# Variants of a helical minibinder against a bacterial DUF1232 domain-containing protein

The starting design was an 84-residue minibinder with two helices, and it had no reliably predicted position on its target, a bacterial DUF1232 domain-containing protein. All structures were computed, and each reported effect rested on a model's assessment of the interface rather than on measurement.

Target sequence: MLTIICITILAYWIMGKEIDSLLKKVKNYDWRGKINELYIKIRPYALKAGRTATRPLLQFYYVMVDEKTTTLDRVLIYAAIIYTVSPVSLIPSAVYRLLGVLDEGVAVLYVYKKIKDKITPEINAQVEDTLNEWFGVEYELIEG

Starting binder sequence: SKELKRLYKRFNKQAKQLRKVFRKIMKIERKIAKIRKESGKLSKKDRREIRRLEREKKRYMKEYARLHEKALVTVFQIIAADLN

This is the structural model for those sequences.
């Protein structure tokens, strides 16, 4: 249910359609469970893609989980990540009927453009911590 | 920049290819749904046709997943280039 609503909001937002009524449906949603589910889904995808390709995906994730992130931005990022990491069979057919042939990469790029100014040094520090956990630490050598 | 324009051009080609495969998958899904909707009780022939369609869909889904992975690498390269 949440996934369908969020992807619909993303599609409507890209097309410039009204989204306020849909946003009301998720305004008071408790995201804690979905945050954990996304982390679990991102990791296997990331390990296949490598450190450099994973960095933007984690930047999206940590903006989404930041407490200062608006409901709209959280919804858009959630939809973009799910759209990115989910195979076609996991996306409900109702969403595809609404969207037609909306390309996942286009959706990701639209969301990136909206939230890129929210990628702070603090968020990048969290991203690097997770990259080090998943791929191993890239030491800055203390030798001179 | 030249690098960003080159990456966007590559992504646009990949996106066109993904759309073609996606449309094939959705066409198969519509065929399956039509068979299930027209039959309250599925005949042996109907079940055999659905199995054939699901095998064909699985082949296209595998192709889509491969193309999707390549397209995502390009998207991440675009984002990385734009940030730096």
């Amino acid at each position: 249910m949440l996934t369908i609503i969020c992807i619909t909001i993303l599609a409507y937002w890209i097309m410039g359609k009204e989204i306020d009524s849909l946003l009301k449906k998720v305004k008071n949603y408790d995201w804690r469970g979905k945050i954990n589910e996304l982390y679990i889904k991102i990791r296997p995808y990331a390990l296949k893609a490598g450190r450099t390709a994973t960095r933007p995906l984690l930047q999206f994730y940590y903006v989404m989980v930041d407490e200062k992130t608006t409901t709209l931005d959280r919804v858009l990022i959630y939809a973009a990540i799910i759209y990115t990491v989910s195979p076609v069979s996991l996306i409900p057919s109702a969403v595809y009927r609404l969207l037609g042939v909306l390309d996942e990469g286009v959706a990701v790029l639209y969301v990136y453009k909206k939230i890129k100014d929210k990628i702070t040094p603090e968020i990048n520090a969290q991203v690097e911590d997770t990259l080090n956990e998943w791929f191993g630490v890239e030491y800055e050598l203390i030798e001179g | 920049s030249k690098e960003l324009k080159r990456l966007y051009k590559r992504f646009n080609k990949q996106a066109k290819q993904l759309r073609k495969v996606f449309r094939k998958i959705m066409k198969i899904e519509r065929k399956i749904a039509k068979i299930r909707k027209e039959s309250g009780k599925l005949s042996k022939k109907d079940r055999r046709e659905i199995r054939r369609l699901e095998r064909e869909k699985k082949r296209y889904m595998k192709e889509y997943a491969r193309l999707h992975e390549k397209a995502l690498v390009t998207v991440f390269q675009i984002i990385a280039a734009d940030l730096n």

Each variant was made from, and compared with, the best design up to that point, called the parent. The starting design was the first parent.

1. I79A shortened a branched hydrophobic side chain near the end of the binder's second helix to a methyl group. With the parent's placement uncertain, Ile79 had no assignable partners. The variant ranked lower and was set aside. It had no dependable pose either, so the loss of useful nonpolar surface was only a possible explanation.

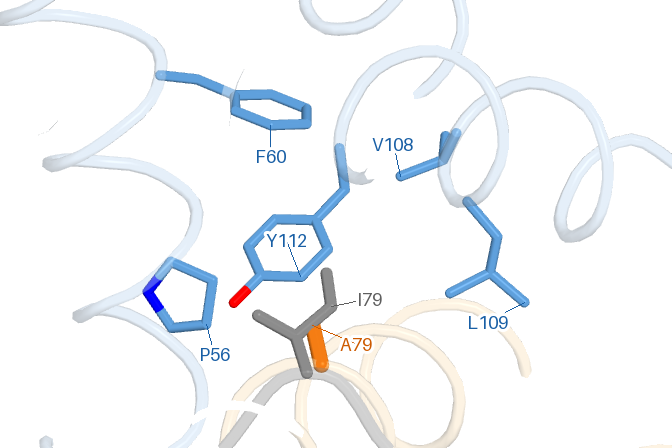
The I79A change is shown with the old side chain in gray, the new one in orange, and target Pro56, Phe60, Val108, Leu109 and Tyr112 in blue. Here and below, any dashes link polar atoms that lie close in one sampled model; some don't hold up in repeat predictions, and the text doesn't count them.

2. F22Y added a hydroxyl to Phe22, an aromatic residue in the binder's first helix whose contacts were unresolved. The change was predicted to be tolerated, but it brought no gain and was not kept. The binder's placement stayed uncertain, leaving no evidence that the hydroxyl had found a hydrogen-bond partner.

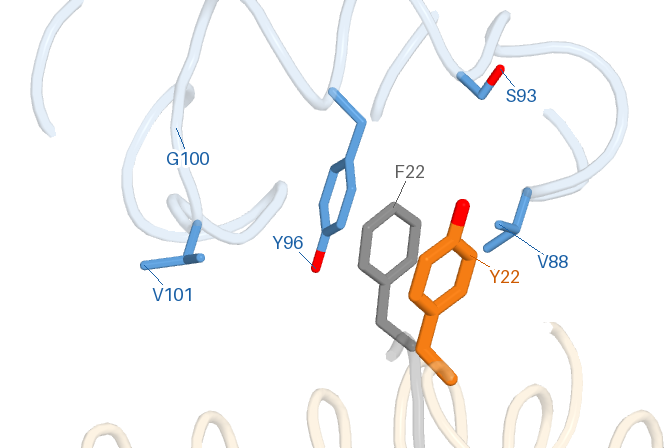
F22Y is shown with target Val88, Ser93, Tyr96, Gly100 and Val101.

3. R23K/D82N exchanged one positive side chain for another in the first helix and removed a negative charge near the end of the second. Neither Arg23 nor Asp82 of the binder had established contacts. Together the changes were expected to hurt, and the parent was retained. No trustworthy pose emerged to explain the drop, which could not be assigned to either change alone.

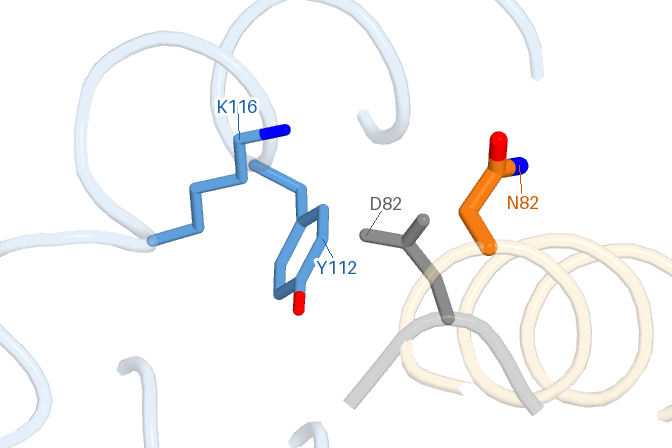
The D82N change is shown with target Tyr112 and Lys116.

4. F22L replaced the ring of binder Phe22, still without known partners, with a smaller aliphatic group. This variant ranked about level with the parent and was not carried forward. Leucine preserved the hydrophobic character of the position while altering its shape, but the binder again lacked a well-defined seat on the target.

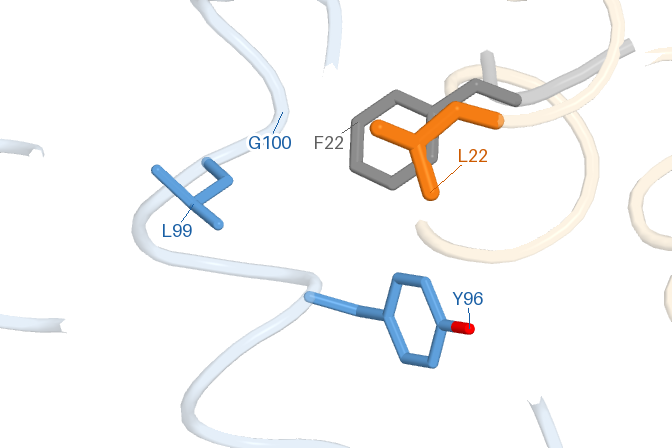
F22L is shown with target Tyr96, Leu99 and Gly100, with the old binder laid onto the new pose.

5. F22V put a still smaller, beta-branched side chain at the same first-helix position, where the contacts of Phe22 were unknown. It was expected neither to help nor to hurt, so the parent stayed. Val22 could not be placed reliably against the target. The similar results for tyrosine, leucine and valine suggested that side-chain size here was not what limited this parent.

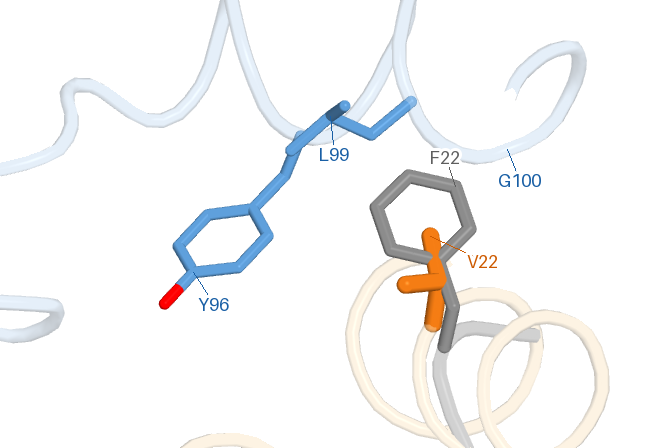
F22V is shown with target Tyr96, Leu99 and Gly100, after superposing the old binder on the new pose.

6. H68F exchanged a polar imidazole in the second helix for a nonpolar phenyl ring. What binder His68 touched in the parent could not be determined. The change was predicted to be damaging and was dropped. Histidine can donate and accept hydrogen bonds through its ring, whereas phenylalanine lacks those groups. That difference may have mattered, although the variant offered no firm pose in which to check it.

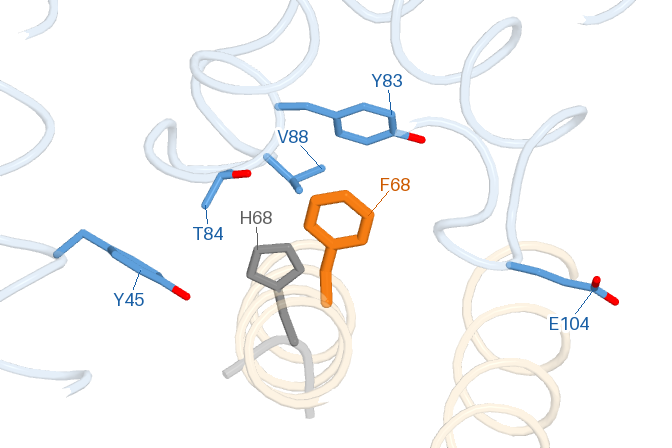
H68F is shown with target Tyr45, Tyr83, Thr84, Val88 and Glu104.

7. F22I/V75R combined an aliphatic replacement in the first helix with a long, positively charged side chain in the second. Binder Phe22 and Val75 both lacked defined partners. The pair ranked lower, and neither change was kept. The complex remained unresolved. Since other aliphatic residues had been tolerated at position 22, the new charge at 75 was the likelier cause, but no variant tested it alone.

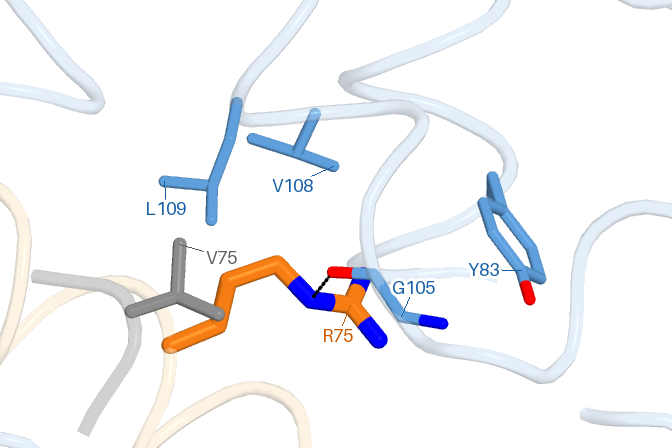
The V75R change is shown with target Tyr83, Gly105, Val108 and Leu109.

8. I79L kept the size and hydrophobicity of binder Ile79 but moved the branch point of its side chain. The original residue's contacts were undetermined. The change was expected to hurt, and isoleucine was retained. No reliable contacts were available for Leu79. With both alanine and leucine ranking below isoleucine, the position appeared to depend on a particular shape as well as on nonpolar bulk.

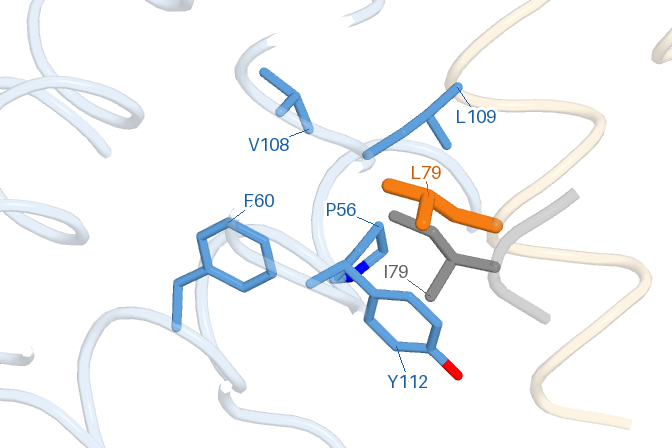
I79L is shown with target Pro56, Phe60, Val108, Leu109 and Tyr112.

9. A15K introduced a long, flexible, positive side chain into the first helix, where binder Ala15 had no identifiable partner. It was predicted to be tolerated, and the parent remained in place. Lys15 rested against target Val106 in the model. The methylene groups of lysine can make such nonpolar contacts, but this one evidently added too little to alter the ranking.

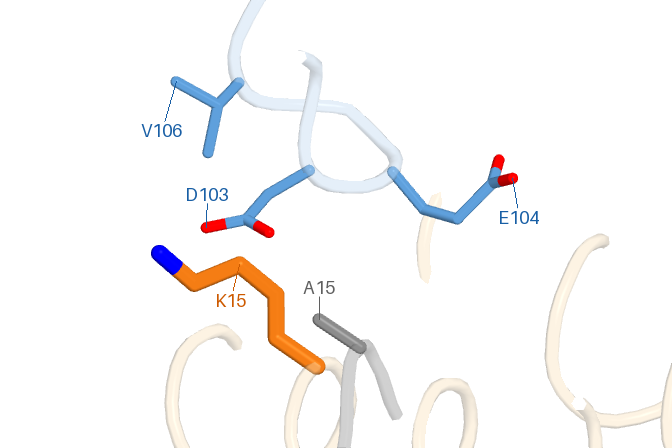
A15K is shown with target Asp103, Glu104 and Val106.

10. F11M/R19Y altered two first-helix positions, trading a rigid ring for a flexible thioether and a positive side chain for an aromatic one. Neither Phe11 nor Arg19 of the binder could be located confidently on the target. The combination was predicted to be damaging and was discarded. Its placement was also uncertain, so contacts did not explain the result, and the two effects could not be separated.

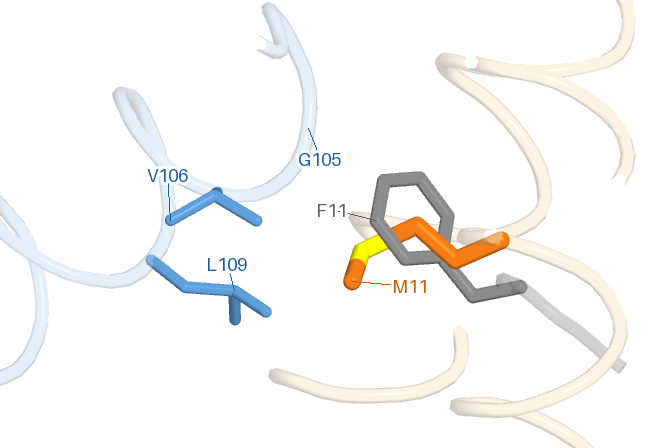
The F11M change is shown with target Gly105, Val106 and Leu109.

11. Y8F removed the hydroxyl from binder Tyr8, which lay early in the first helix and had no resolved contacts. The variant ranked alongside the parent and was not adopted. Phe8 only grazed target Leu109, consistent with a peripheral position at which the hydroxyl made little difference.

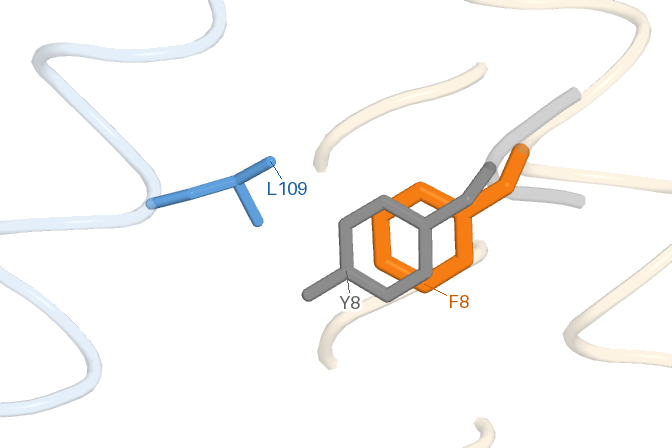
Y8F is shown with target Leu109.

12. R23M replaced binder Arg23, whose partners were unknown, with an uncharged side chain that was also long and flexible. The change was predicted to be tolerated without benefit, and arginine stayed. Met23 made no persistent contact with the target, which probably explained why the added hydrophobicity had so little effect.

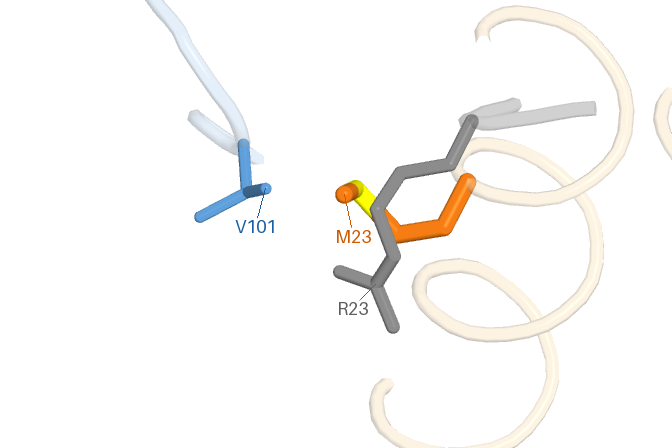
R23M is shown with target Val101.

13. R23Y placed an aromatic ring at the same first-helix site, again with no contacts defined for Arg23. The ranking was essentially unchanged, and so the parent was kept. This variant did not settle into a clear pose. Taken with the methionine result, it suggested that the parent did not depend on a positive charge at position 23.

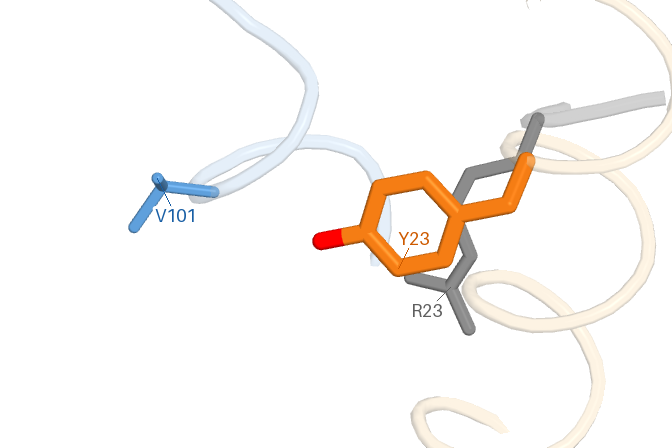
R23Y is shown with target Val101.

14. L72P/L83Q replaced two leucines in the binder's second helix, one with proline and the other, near the C-terminus, with glutamine. Neither leucine had assignable contacts. The variant ranked far higher and became the parent. In its predicted pose, binder Pro72 lay against target Thr84, and binder Gln83 formed a hydrogen bond with target Gln59. Proline lacks a backbone amide hydrogen and often bends a helix, so it may have helped this helix follow the target surface, or simply fitted where leucine was too bulky. Glutamine supplied a polar interaction that a leucine side chain could not make. Because the changes arrived together, neither could be given the credit alone.

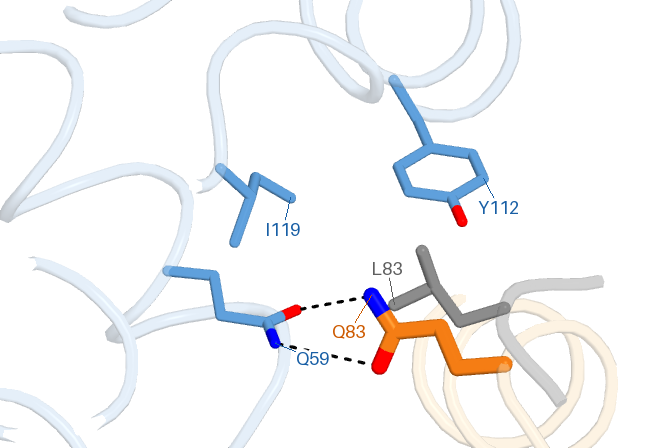
The L83Q change is shown with target Gln59, Tyr112 and Ile119.

15. E69F put a nonpolar ring in place of binder Glu69, a second-helix residue that formed a salt bridge with target Lys48. The change was predicted to be advantageous and was carried forward. Phe69 packed against target Tyr45, Lys48 and Ala49, while binder Gln83 gained a hydrogen bond to target Tyr112. A tyrosine ring, the hydrocarbon stem of a lysine and an alanine methyl together offer a largely nonpolar surface. Covering it was probably worth more than the salt bridge, since exposed charge pairs compete with water and often contribute little.

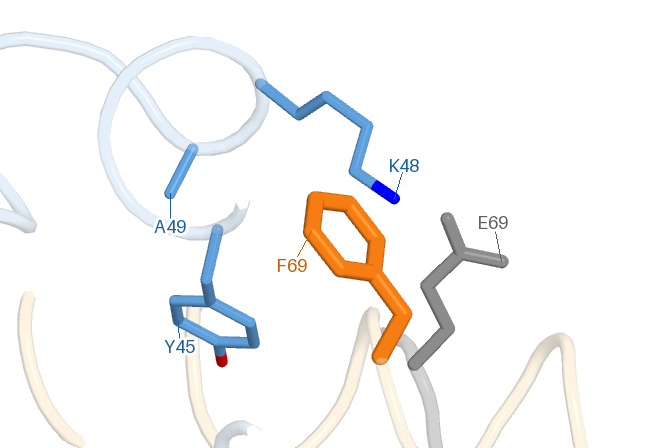
E69F is shown with target Tyr45, Lys48 and Ala49.

16. F22M/F76V removed an aromatic ring from each binder helix. In the parent, Phe22 contacted target Tyr96, Arg97 and Gly100, while Phe76 sat among target Ala53, Pro56, Leu57, Thr84 and Val108. The pair was expected to hurt severely and was rejected. The binder no longer had a dependable pose. Valine was plausibly too short to fill the mostly hydrophobic pocket around Phe76, but F22M may also have contributed. The earlier tolerance at position 22 came from a parent with no settled pose and did not necessarily apply here.

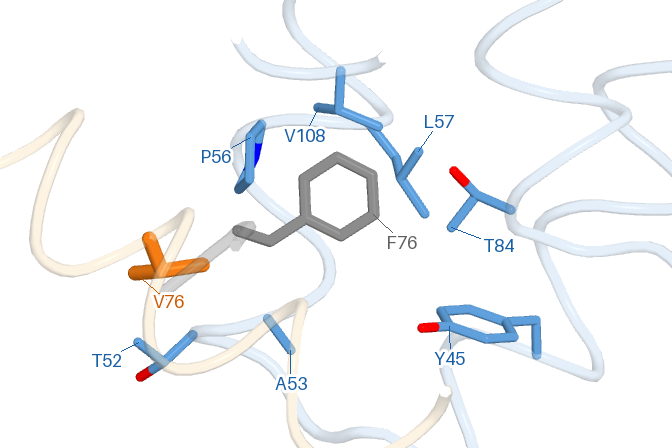
The F76V change is shown with target Tyr45, Thr52, Ala53, Pro56, Leu57, Thr84 and Val108.

17. A71Y introduced a large aromatic side chain in the second helix, where binder Ala71 made no consistent contact with the target. The change was expected to help, and this variant became the parent. Tyr71 lay across target Asp103, Glu104 and Gly105 and hydrogen-bonded to Asp103. It likely reached a surface that alanine could not, with glycine leaving room for the ring and aspartate offering a partner for the hydroxyl. Other contacts shifted as well. Binder Phe11 moved from target Gly105 and Val106 to Leu109, and binder Arg19 lost its contact with target Asp103. Binder Phe22 and His68 gained contacts with target Val101 and Ile91, respectively, so some of the benefit may have come from a broader adjustment of the fit.

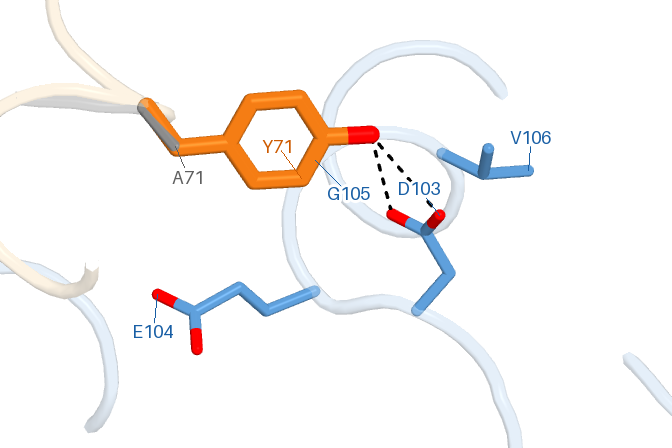
A71Y is shown with target Asp103, Glu104, Gly105 and Val106.

18. F69Y added a hydroxyl to binder Phe69, which covered target Tyr45, Lys48 and Ala49. The variant ranked far lower, and phenylalanine was retained. Tyr69 still touched Tyr45 and Lys48, with a backbone hydrogen bond to the former and a hydrogen bond to the main chain of the latter, but it lost Ala49. Binder His68 also lost target Ile91, and binder Phe76 lost target Thr84, while binder Phe11 regained target Gly105. Accommodating the hydroxyl may have displaced the ring and loosened packing along the second helix, at a cost that the new hydrogen bonds did not repay.

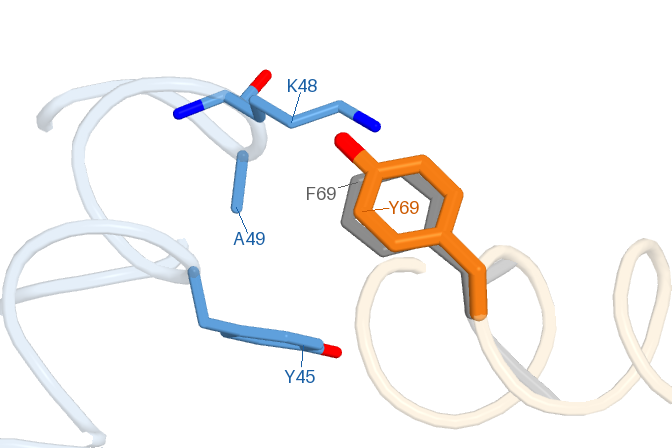
F69Y is shown with target Tyr45, Lys48 and Ala49.

The best design overall was variant 17, which carried E69F/A71Y/L72P/L83Q. It ranked far higher than the starting design, and its interface was predicted with confidence.

Final binder sequence: SKELKRLYKRFNKQAKQLRKVFRKIMKIERKIAKIRKESGKLSKKDRREIRRLEREKKRYMKEYARLHFKYPVTVFQIIAADQN

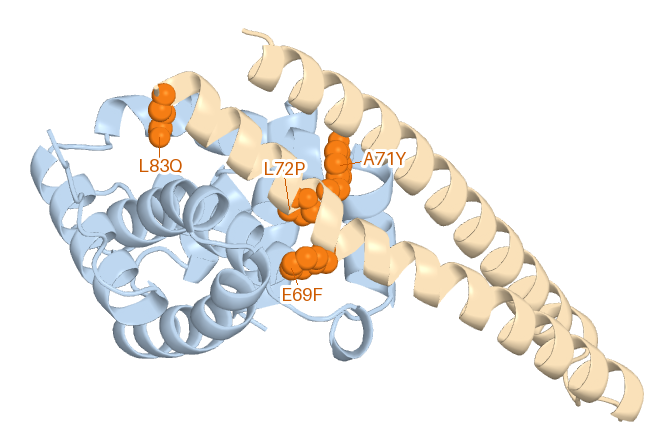
The whole final complex is shown with the target in pale blue, the binder in pale orange, and the side chains that differ from the start as orange spheres.

For this target, the predictions favored a binder whose second helix carried most of the interface through closely fitted nonpolar side chains. Binder Phe76 filled the pocket formed by target Ala53, Pro56, Leu57, Thr84 and Val108, and binder Phe69 covered the patch at target Tyr45, Lys48 and Ala49. Branched aliphatic residues lay beside the pocket, with binder Val75 on target Gly105, Val108 and Leu109, and binder Ile79 on target Pro56, Leu109 and Tyr112. Compact residues completed this face, as binder Pro72, Val73 and Ala80 met target Thr84, Ala49 and Pro56, respectively.

The favored polar groups had specific partners. Binder His68 hydrogen-bonded to target Glu104 and to the backbone of target Tyr83 and Ser86. Binder Tyr64 and Tyr71 combined packing with hydrogen bonds to target Tyr83 and Asp103, respectively. Binder Gln83, whose benefit was seen only together with Pro72, reached target Gln59 and Tyr112. In the first helix, hydrophobic Phe22 and Met26 covered the area around target Tyr96 and Arg97, and binder Glu29 added a hydrogen bond and a salt bridge to those same residues. Several of these roles were read from the modelled complex and were never tested by a single change.

The predictions argued against shrinking or reshaping binder Ile79, replacing His68 with a nonpolar ring, or adding a hydroxyl to Phe69. They also disfavored the paired changes that put a charge at position 75 or removed the rings at 22 and 76, while single changes at 8, 15 and 23 offered little in the starting design. Overall, they favored snug nonpolar packing along the second helix, with hydrogen bonds added where they left that packing intact.